A binder at this site on the energy transducer TonB from Nannocystis pusilla has to cover a chemically mixed surface. Much of it is β-strand, where backbone groups that can hydrogen-bond lie among aromatic, aliphatic and charged side chains. Burying the greasy parts means also finding partners for the polar ones.

Target sequence: MSPRRRPATLGEYALLHKPDPPEHRLASIAREAGLADWTFVNRTTFCVEVDGTTGAVKTLRSTGIPRIDAVVRDTVDEWRFSPFEVDGKPVRVCSEARFDLRFPG

Starting nanobody: QVKLQESGGGLVQPGGSLRLSCASSVPISSFYNMGWYRQAPGKQRELVAGINSSGSTLYADSVKGRFTISRDDAKNTVFLQMNSLTTEDTAVYYCNAGIDRGTRIDDYWGQGTQVTVSS

Structure prediction before any mutation:
Amino acid sequence: MSPRRRPATLGEYALLHKPDPPEHRLASIAREAGLADWTFVNRTTFCVEVDGTTGAVKTLRSTGIPRIDAVVRDTVDEWRFSPFEVDGKPVRVCSEARFDLRFPG
Amino acid sequence: QVKLQESGGGLVQPGGSLRLSCASSVPISSFYNMGWYRQAPGKQRELVAGINSSGSTLYADSVKGRFTISRDDAKNTVFLQMNSLTTEDTAVYYCNAGIDRGTRIDDYWGQGTQVTVSS
């Protein structure tokens, strides 16, 4: 995989692959746990590694439902970014993602 | 502006009971769901109990059968009745509420109330 030039800020870098949490997995959990008419907020930290993969994926703010938190962590583990560079050198950059999770009745 | 204020925390012996209250500055009927979280030193904040707008409840496995969440819409207050307390229940307890704005969920937190279970 060829390295890519980092944008000037995080908001300017190219996202190569950033799937949302899969709705079918969340719906399955919601049926089993009775989550109709519930909302949750998850916050998950991660680092973009020098090769553009994501690492150090951790739940910062749990939904309180471990299986949902795990789906979110798995999702963030799949994210891929253009590698970040400062002055032409690859750098590791850590950030946070917020997930608004709605389970309709 | 939405404000949540917890009360009812304190020091209690193992086996004892406490009732926490969370008073809201706005009608609690405007929230999609409300809940109680707790955070012990060195641990992540975890959901303890929740109640949604239809009155359905959720509980963490560790508190089922011992804790009861309830709401009183006329008083704009949510309660957590905590029975059969153990030292493992020692934590700061936070009230949380969410409003679904469509494009985002606005969530609100109280400042927390300390619960200490100790002999």

Numbering runs sequentially along each chain and follows no antibody scheme. All structures and outcomes here are computed predictions of the interface, and none is measured.

At the start, the binder's CDR1 and CDR2 lie against target Asp37, Trp38 and Thr39, while CDR3 reaches target Val41, Arg61 and the stretch from Arg98 to Arg102. Each step is made on the current lead and compared with it.

After N52L+G102W, the binder is predicted to bind far more loosely. In the starting design, CDR2's Asn52 rests on target Trp38 and hydrogen-bonds to the Asp37 backbone, while CDR3's Gly102 bonds through its backbone to target Arg102. Leucine has no polar side chain, and tryptophan adds great bulk to the loop. The variant cannot be placed reliably on the target, and this step cannot apportion the blame.

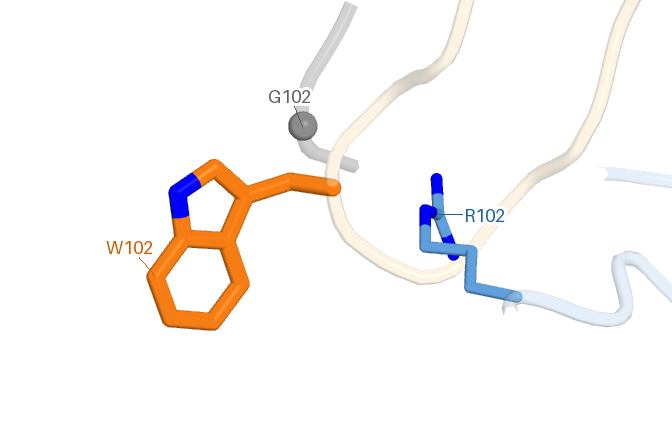
G102W is laid onto the earlier design's pose near target Arg102, with the old side chain gray, the new one orange and target residues blue. Throughout, dashed lines are the polar contacts of just the one model drawn; the text goes by what most predictions agree on, which may be fewer bonds.

The binder with N33R+N96T is predicted to be a much weaker hit than the current lead. Asn33 in CDR1 sits against target Trp38 and hydrogen-bonds to both the backbone and side chain of Thr39, whereas Asn96 in CDR3 only grazes target Arg61. No dependable binding mode emerges. Arginine may be too long or too charged for its slot, but neither edit is tested alone.

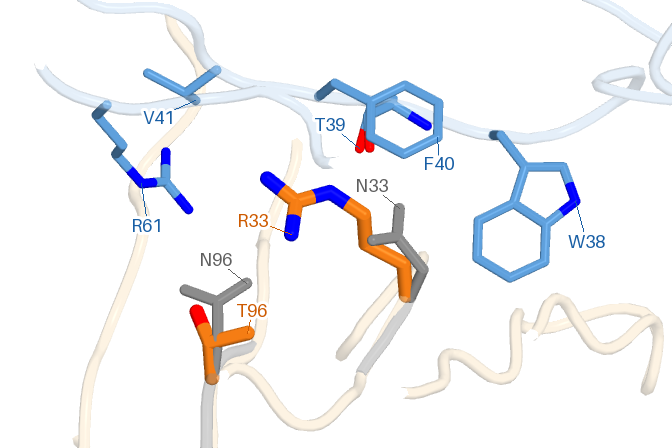
N33R+N96T is laid onto the earlier design's pose, beside target Trp38, Thr39, Val41 and Arg61.

The N33Q+D107E change seems to help in the prediction, and becomes the current lead. Both edits lengthen a side chain by one carbon and keep its chemistry. Gln33 retains target Trp38 and the Thr39 backbone bond, but loses the bond to that threonine's side chain. Glu107 in CDR3 keeps aspartate's contact with target Val41 and its salt bridge to Arg61. Framework Leu47 gains target Phe40, while binder Tyr32 and Asn52 give up some contact around target Asp37. The binder may be seated better, though neither edit can take the credit alone.

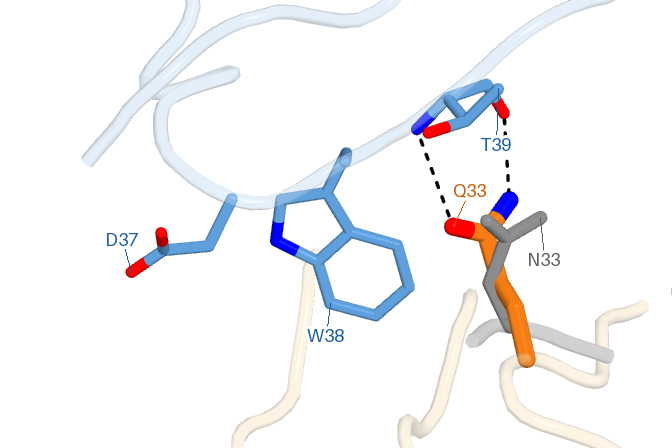
N33Q is shown with target Asp37, Trp38 and Thr39.

In a word, the prediction for G98Q is better, and the edit is carried forward. Gly98 in CDR3 has no lasting contact with the target, whereas glutamine reaches Thr39 and hydrogen-bonds to it. Binder Gln33 also regains its bond to the Thr39 side chain, and framework Gln44 picks up target Ser62 and the Thr59 backbone. The amide plausibly fills a gap and completes a polar network around the threonine.

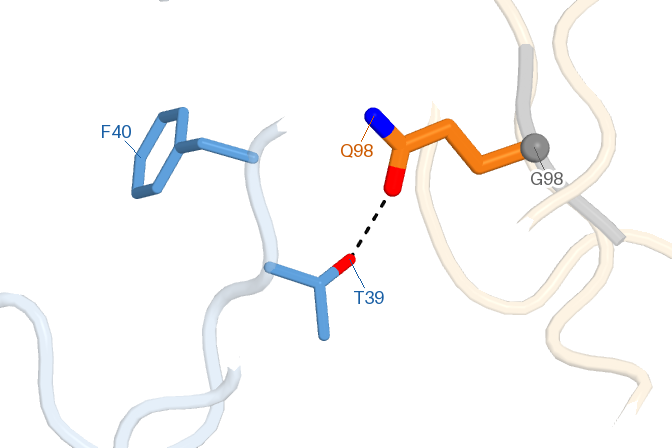
G98Q is shown with target Thr39 and Phe40.

After Y32K, the binder is predicted to bind tighter, so lysine joins the current lead. By this stage, Tyr32 in CDR1 hydrogen-bonds to the target's Asp37 backbone and leans on Thr39. Lysine does the same, so the contacts do not explain the gain. Attraction to the acidic Asp37 is possible, although no salt bridge appears in this model.

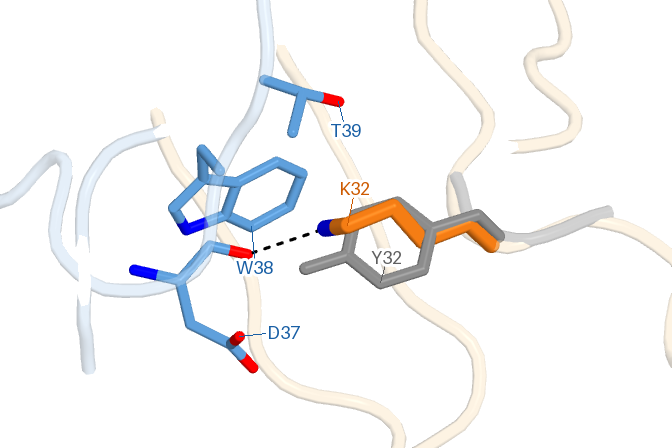
Y32K is shown with target Asp37, Trp38 and Thr39.

The binder with E107Y is modelled as a weaker hit than the current lead. Tyrosine still covers target Val41, but the salt bridge to Arg61 disappears. Both aspartate and glutamate make that bridge, which suggests that the position needs its negative charge.

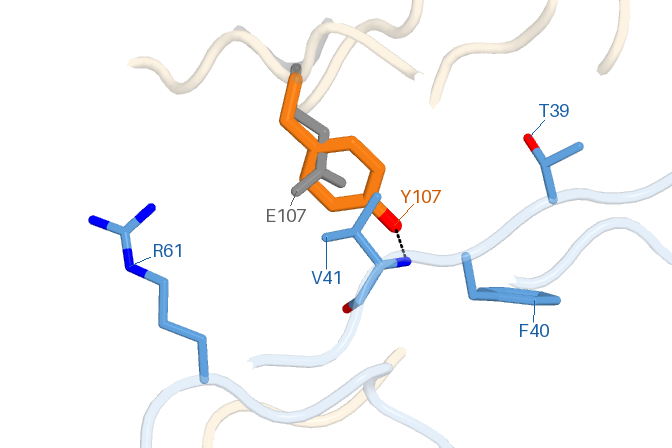
E107Y is shown with target Thr39, Phe40, Val41 and Arg61.

The N52L change, now made alone, seems to do little to predicted binding, and Asn52 stays. Leucine lies against target Trp38 as asparagine does, and binder Lys32 slips off target Thr39. This casts suspicion on G102W in the first step, though only indirectly: Asn52 then had a bond to the target's Asp37 backbone that the current lead lacks.

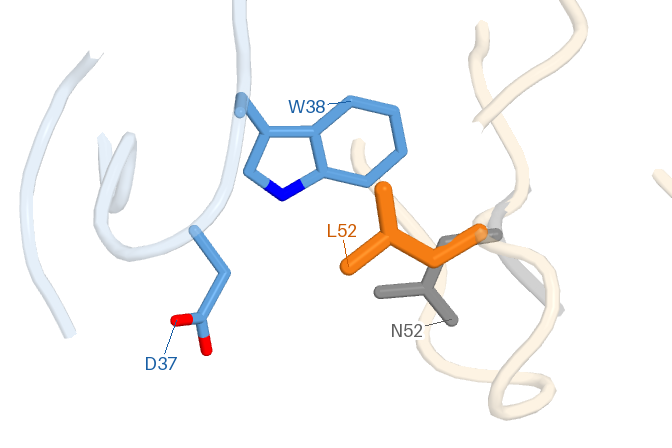
N52L is shown with target Asp37 and Trp38.

G102D is best summed up as neutral in the prediction, and is not kept. The backbone bond to target Arg102 survives, but the new carboxylate forms no salt bridge with it. Glycine is evidently not essential here, although room for aspartate need not mean room for tryptophan.

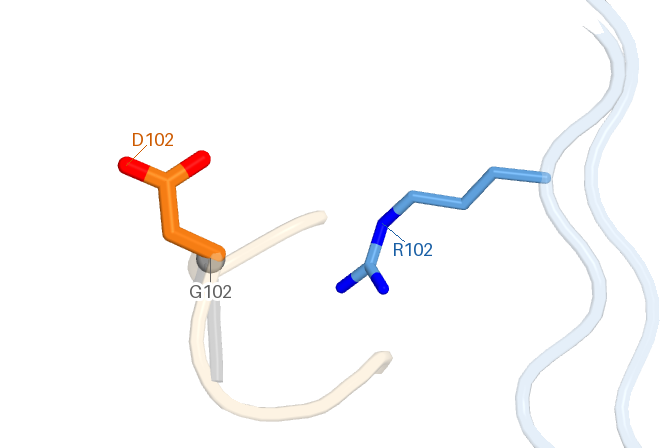
G102D is shown with target Arg102.

After S56T, the binder is expected to bind as before, and the current lead stands. Serine and threonine at this CDR2 position both only brush target Trp38, so the added methyl group probably has little to bury against.

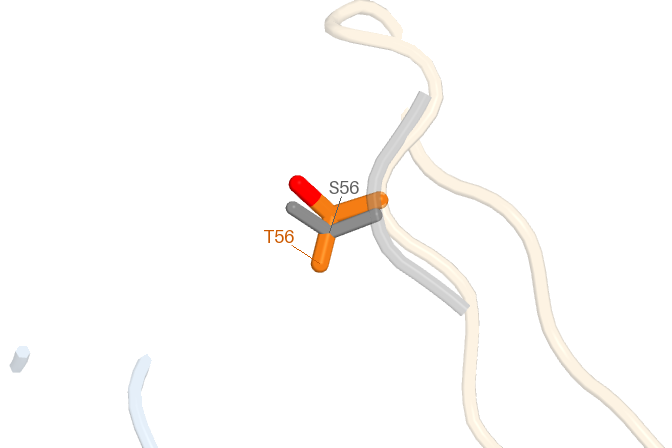
S56T is shown with no target residue near enough to draw.

The binder with R104F is a predicted hit comparable to the current lead, which keeps its arginine. Arg104 in CDR3 lies against target Arg98, bringing positive charges together. Phenylalanine removes that repulsion but only skims target Arg98, Asp100 and Arg102. The relief and the lost packing may cancel, or both may be small.

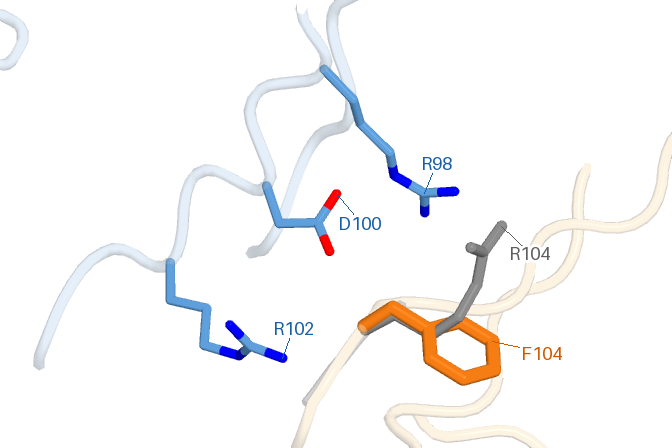
R104F is shown with target Arg98, Asp100 and Arg102.

The T103F change seems to do nothing to computed binding, and is set aside. Thr103 in CDR3 sits at the fringe of target Asp100 and Arg102, and phenylalanine just reaches Asp100. The ring appears to find no surface to cover.

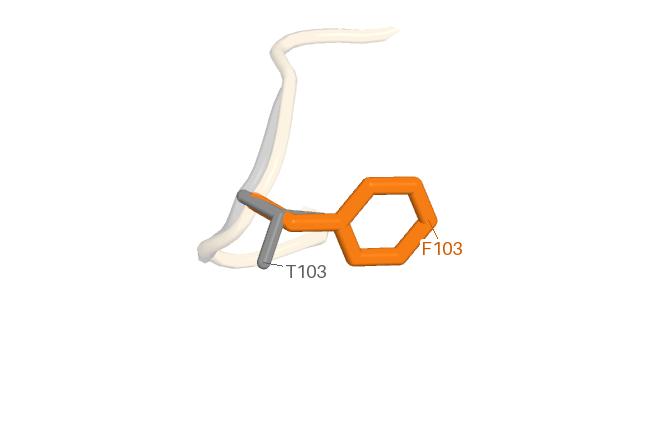
T103F is shown with no target residue within drawing range.

The one-word forecast for I51F is neutral, leaving the current lead unchanged. Either residue at this CDR2 position makes only glancing contact with target Trp38. Elsewhere, binder Lys32 trades its contact with target Thr39 for a salt bridge to Asp37, Asn52 regains the Asp37 backbone, and Gln44 settles against target Thr59. These shifts bring no net benefit.

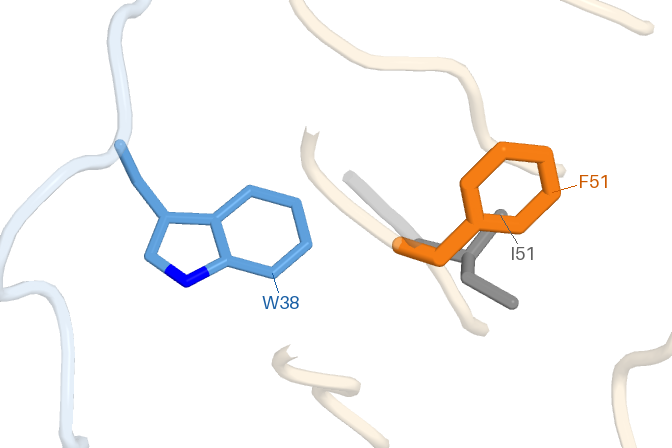
I51F is shown with target Trp38.

After D100W, the binder is predicted to bind more loosely. The binder's Asp100 in CDR3 forms a salt bridge with target Arg102; tryptophan gives this up and lies against target Thr39 instead. Binder Lys32 loses its hold on target Asp37 and Thr39, and Gln33 loses its bond to the Thr39 side chain. New contacts from binder Thr103 to target Arg102 and from Trp109 to target Arg61 do not compensate. The ring probably both costs a charge pair and crowds the polar network.

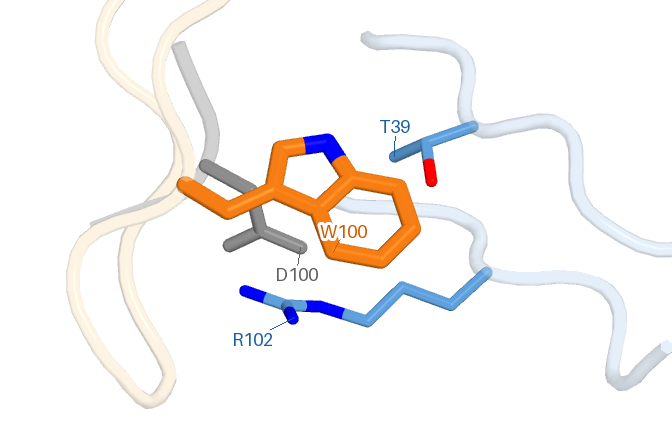
D100W is shown with target Thr39 and Arg102.

The binder with L58T is expected to be a weaker hit than the current lead. Leu58 in CDR2 nestles against target Leu35 and Trp38. Threonine still touches both and adds a hydrogen bond to the target's Ala33 backbone, while binder Lys32 and Asn52 gain polar contacts with target Asp37. The likely explanation is that a smaller, more polar side chain covers this hydrophobic patch less well, and the extra bonds cannot repay the loss.

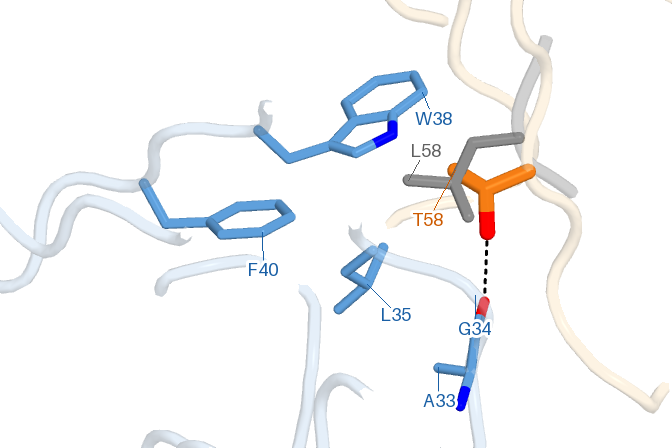
L58T is shown with target Ala33, Leu35, Trp38 and Phe40.

The T57M change seems to make no real difference in the prediction, and is not adopted. Methionine, like threonine, stays at the margin of target Trp38 despite being next to binder Leu58. Binder Lys32 again swaps target Thr39 for a salt bridge to Asp37, without an overall gain.

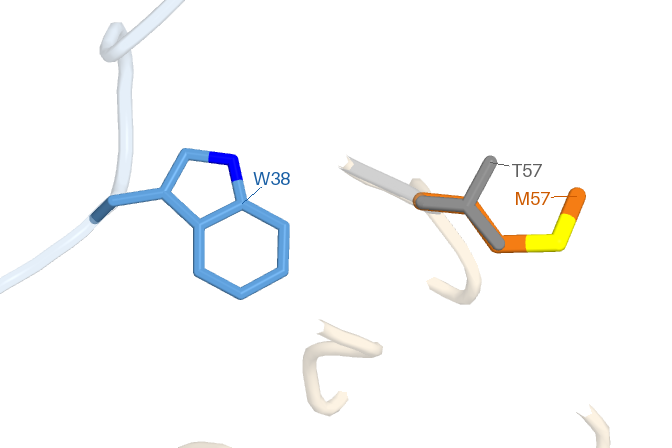
T57M is shown with target Trp38.

For S56R, the predicted verdict is neutral, so serine remains. Where serine hardly meets the target, arginine reaches out to form a salt bridge with Asp37 and a hydrogen bond to the Ala36 backbone. Binder Trp109 also gains target Arg61. The new polar contacts may be too exposed to repay the cost of displacing water and fixing a long side chain.

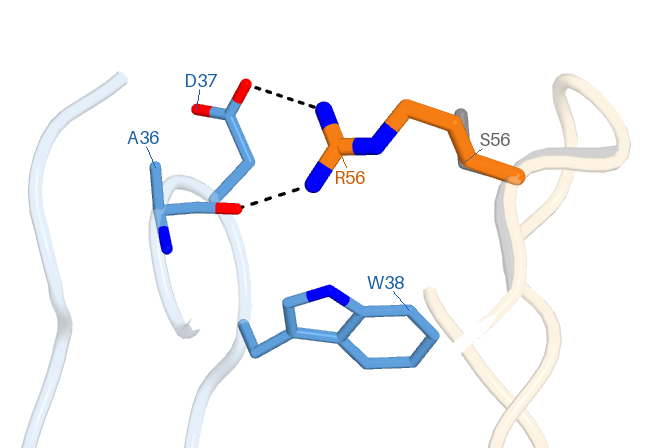
S56R is shown with target Ala36, Asp37 and Trp38.

After R104S, the binder is predicted to bind as before, and Arg104 is retained. Serine drops both the packing and the like-charge contact with target Arg98, and only grazes target Asp100 and Arg102. With arginine, phenylalanine and serine all faring alike, this side chain appears to contribute little on balance.

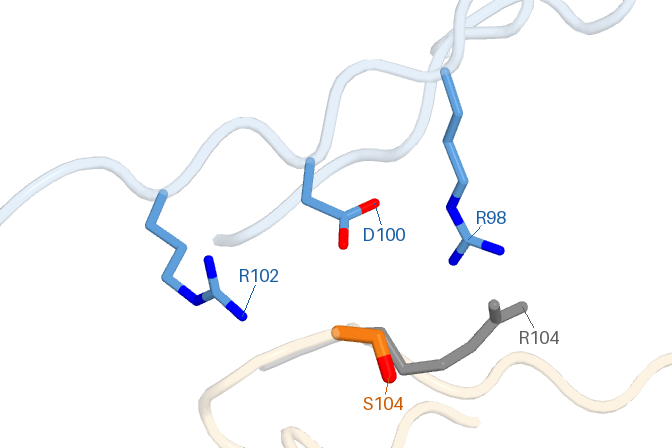
R104S is shown with target Arg98, Asp100 and Arg102.

The best design overall carries Y32K+N33Q+G98Q+D107E. It is predicted to bind far better than the start, and its interface is modelled with confidence.

Final nanobody: QVKLQESGGGLVQPGGSLRLSCASSVPISSFKQMGWYRQAPGKQRELVAGINSSGSTLYADSVKGRFTISRDDAKNTVFLQMNSLTTEDTAVYYCNAQIDRGTRIDEYWGQGTQVTVSS

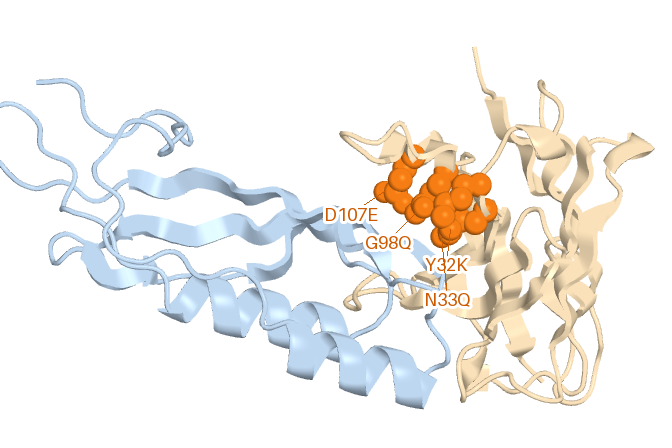
The final complex shows the target in pale blue, the binder in pale orange and the side chains changed from the start as orange spheres.

The predictions favor neutral amides at binder positions 33 and 98 to hydrogen-bond with target Thr39, with lysine preferred to tyrosine at 32. They favor acids at binder 100 and 107, facing target Arg102 and Arg61, and a hydrophobic leucine at 58 over target Leu35 and Trp38. Binder Ile105, which covers target Val41 and bonds through its backbone to Arg98 and Asp100, and Leu47, on target Phe40, Gly64 and Ile65, also look central, though neither is varied.

The predictions argue against replacing either acid with an aromatic ring, or making position 58 small and polar. Tryptophan at binder 102 and arginine at 33 are suspect, but only from paired edits. Binder positions 51, 52, 56, 57, 103 and 104 tolerate the single edits tried without predicted gain, even when a new salt bridge forms.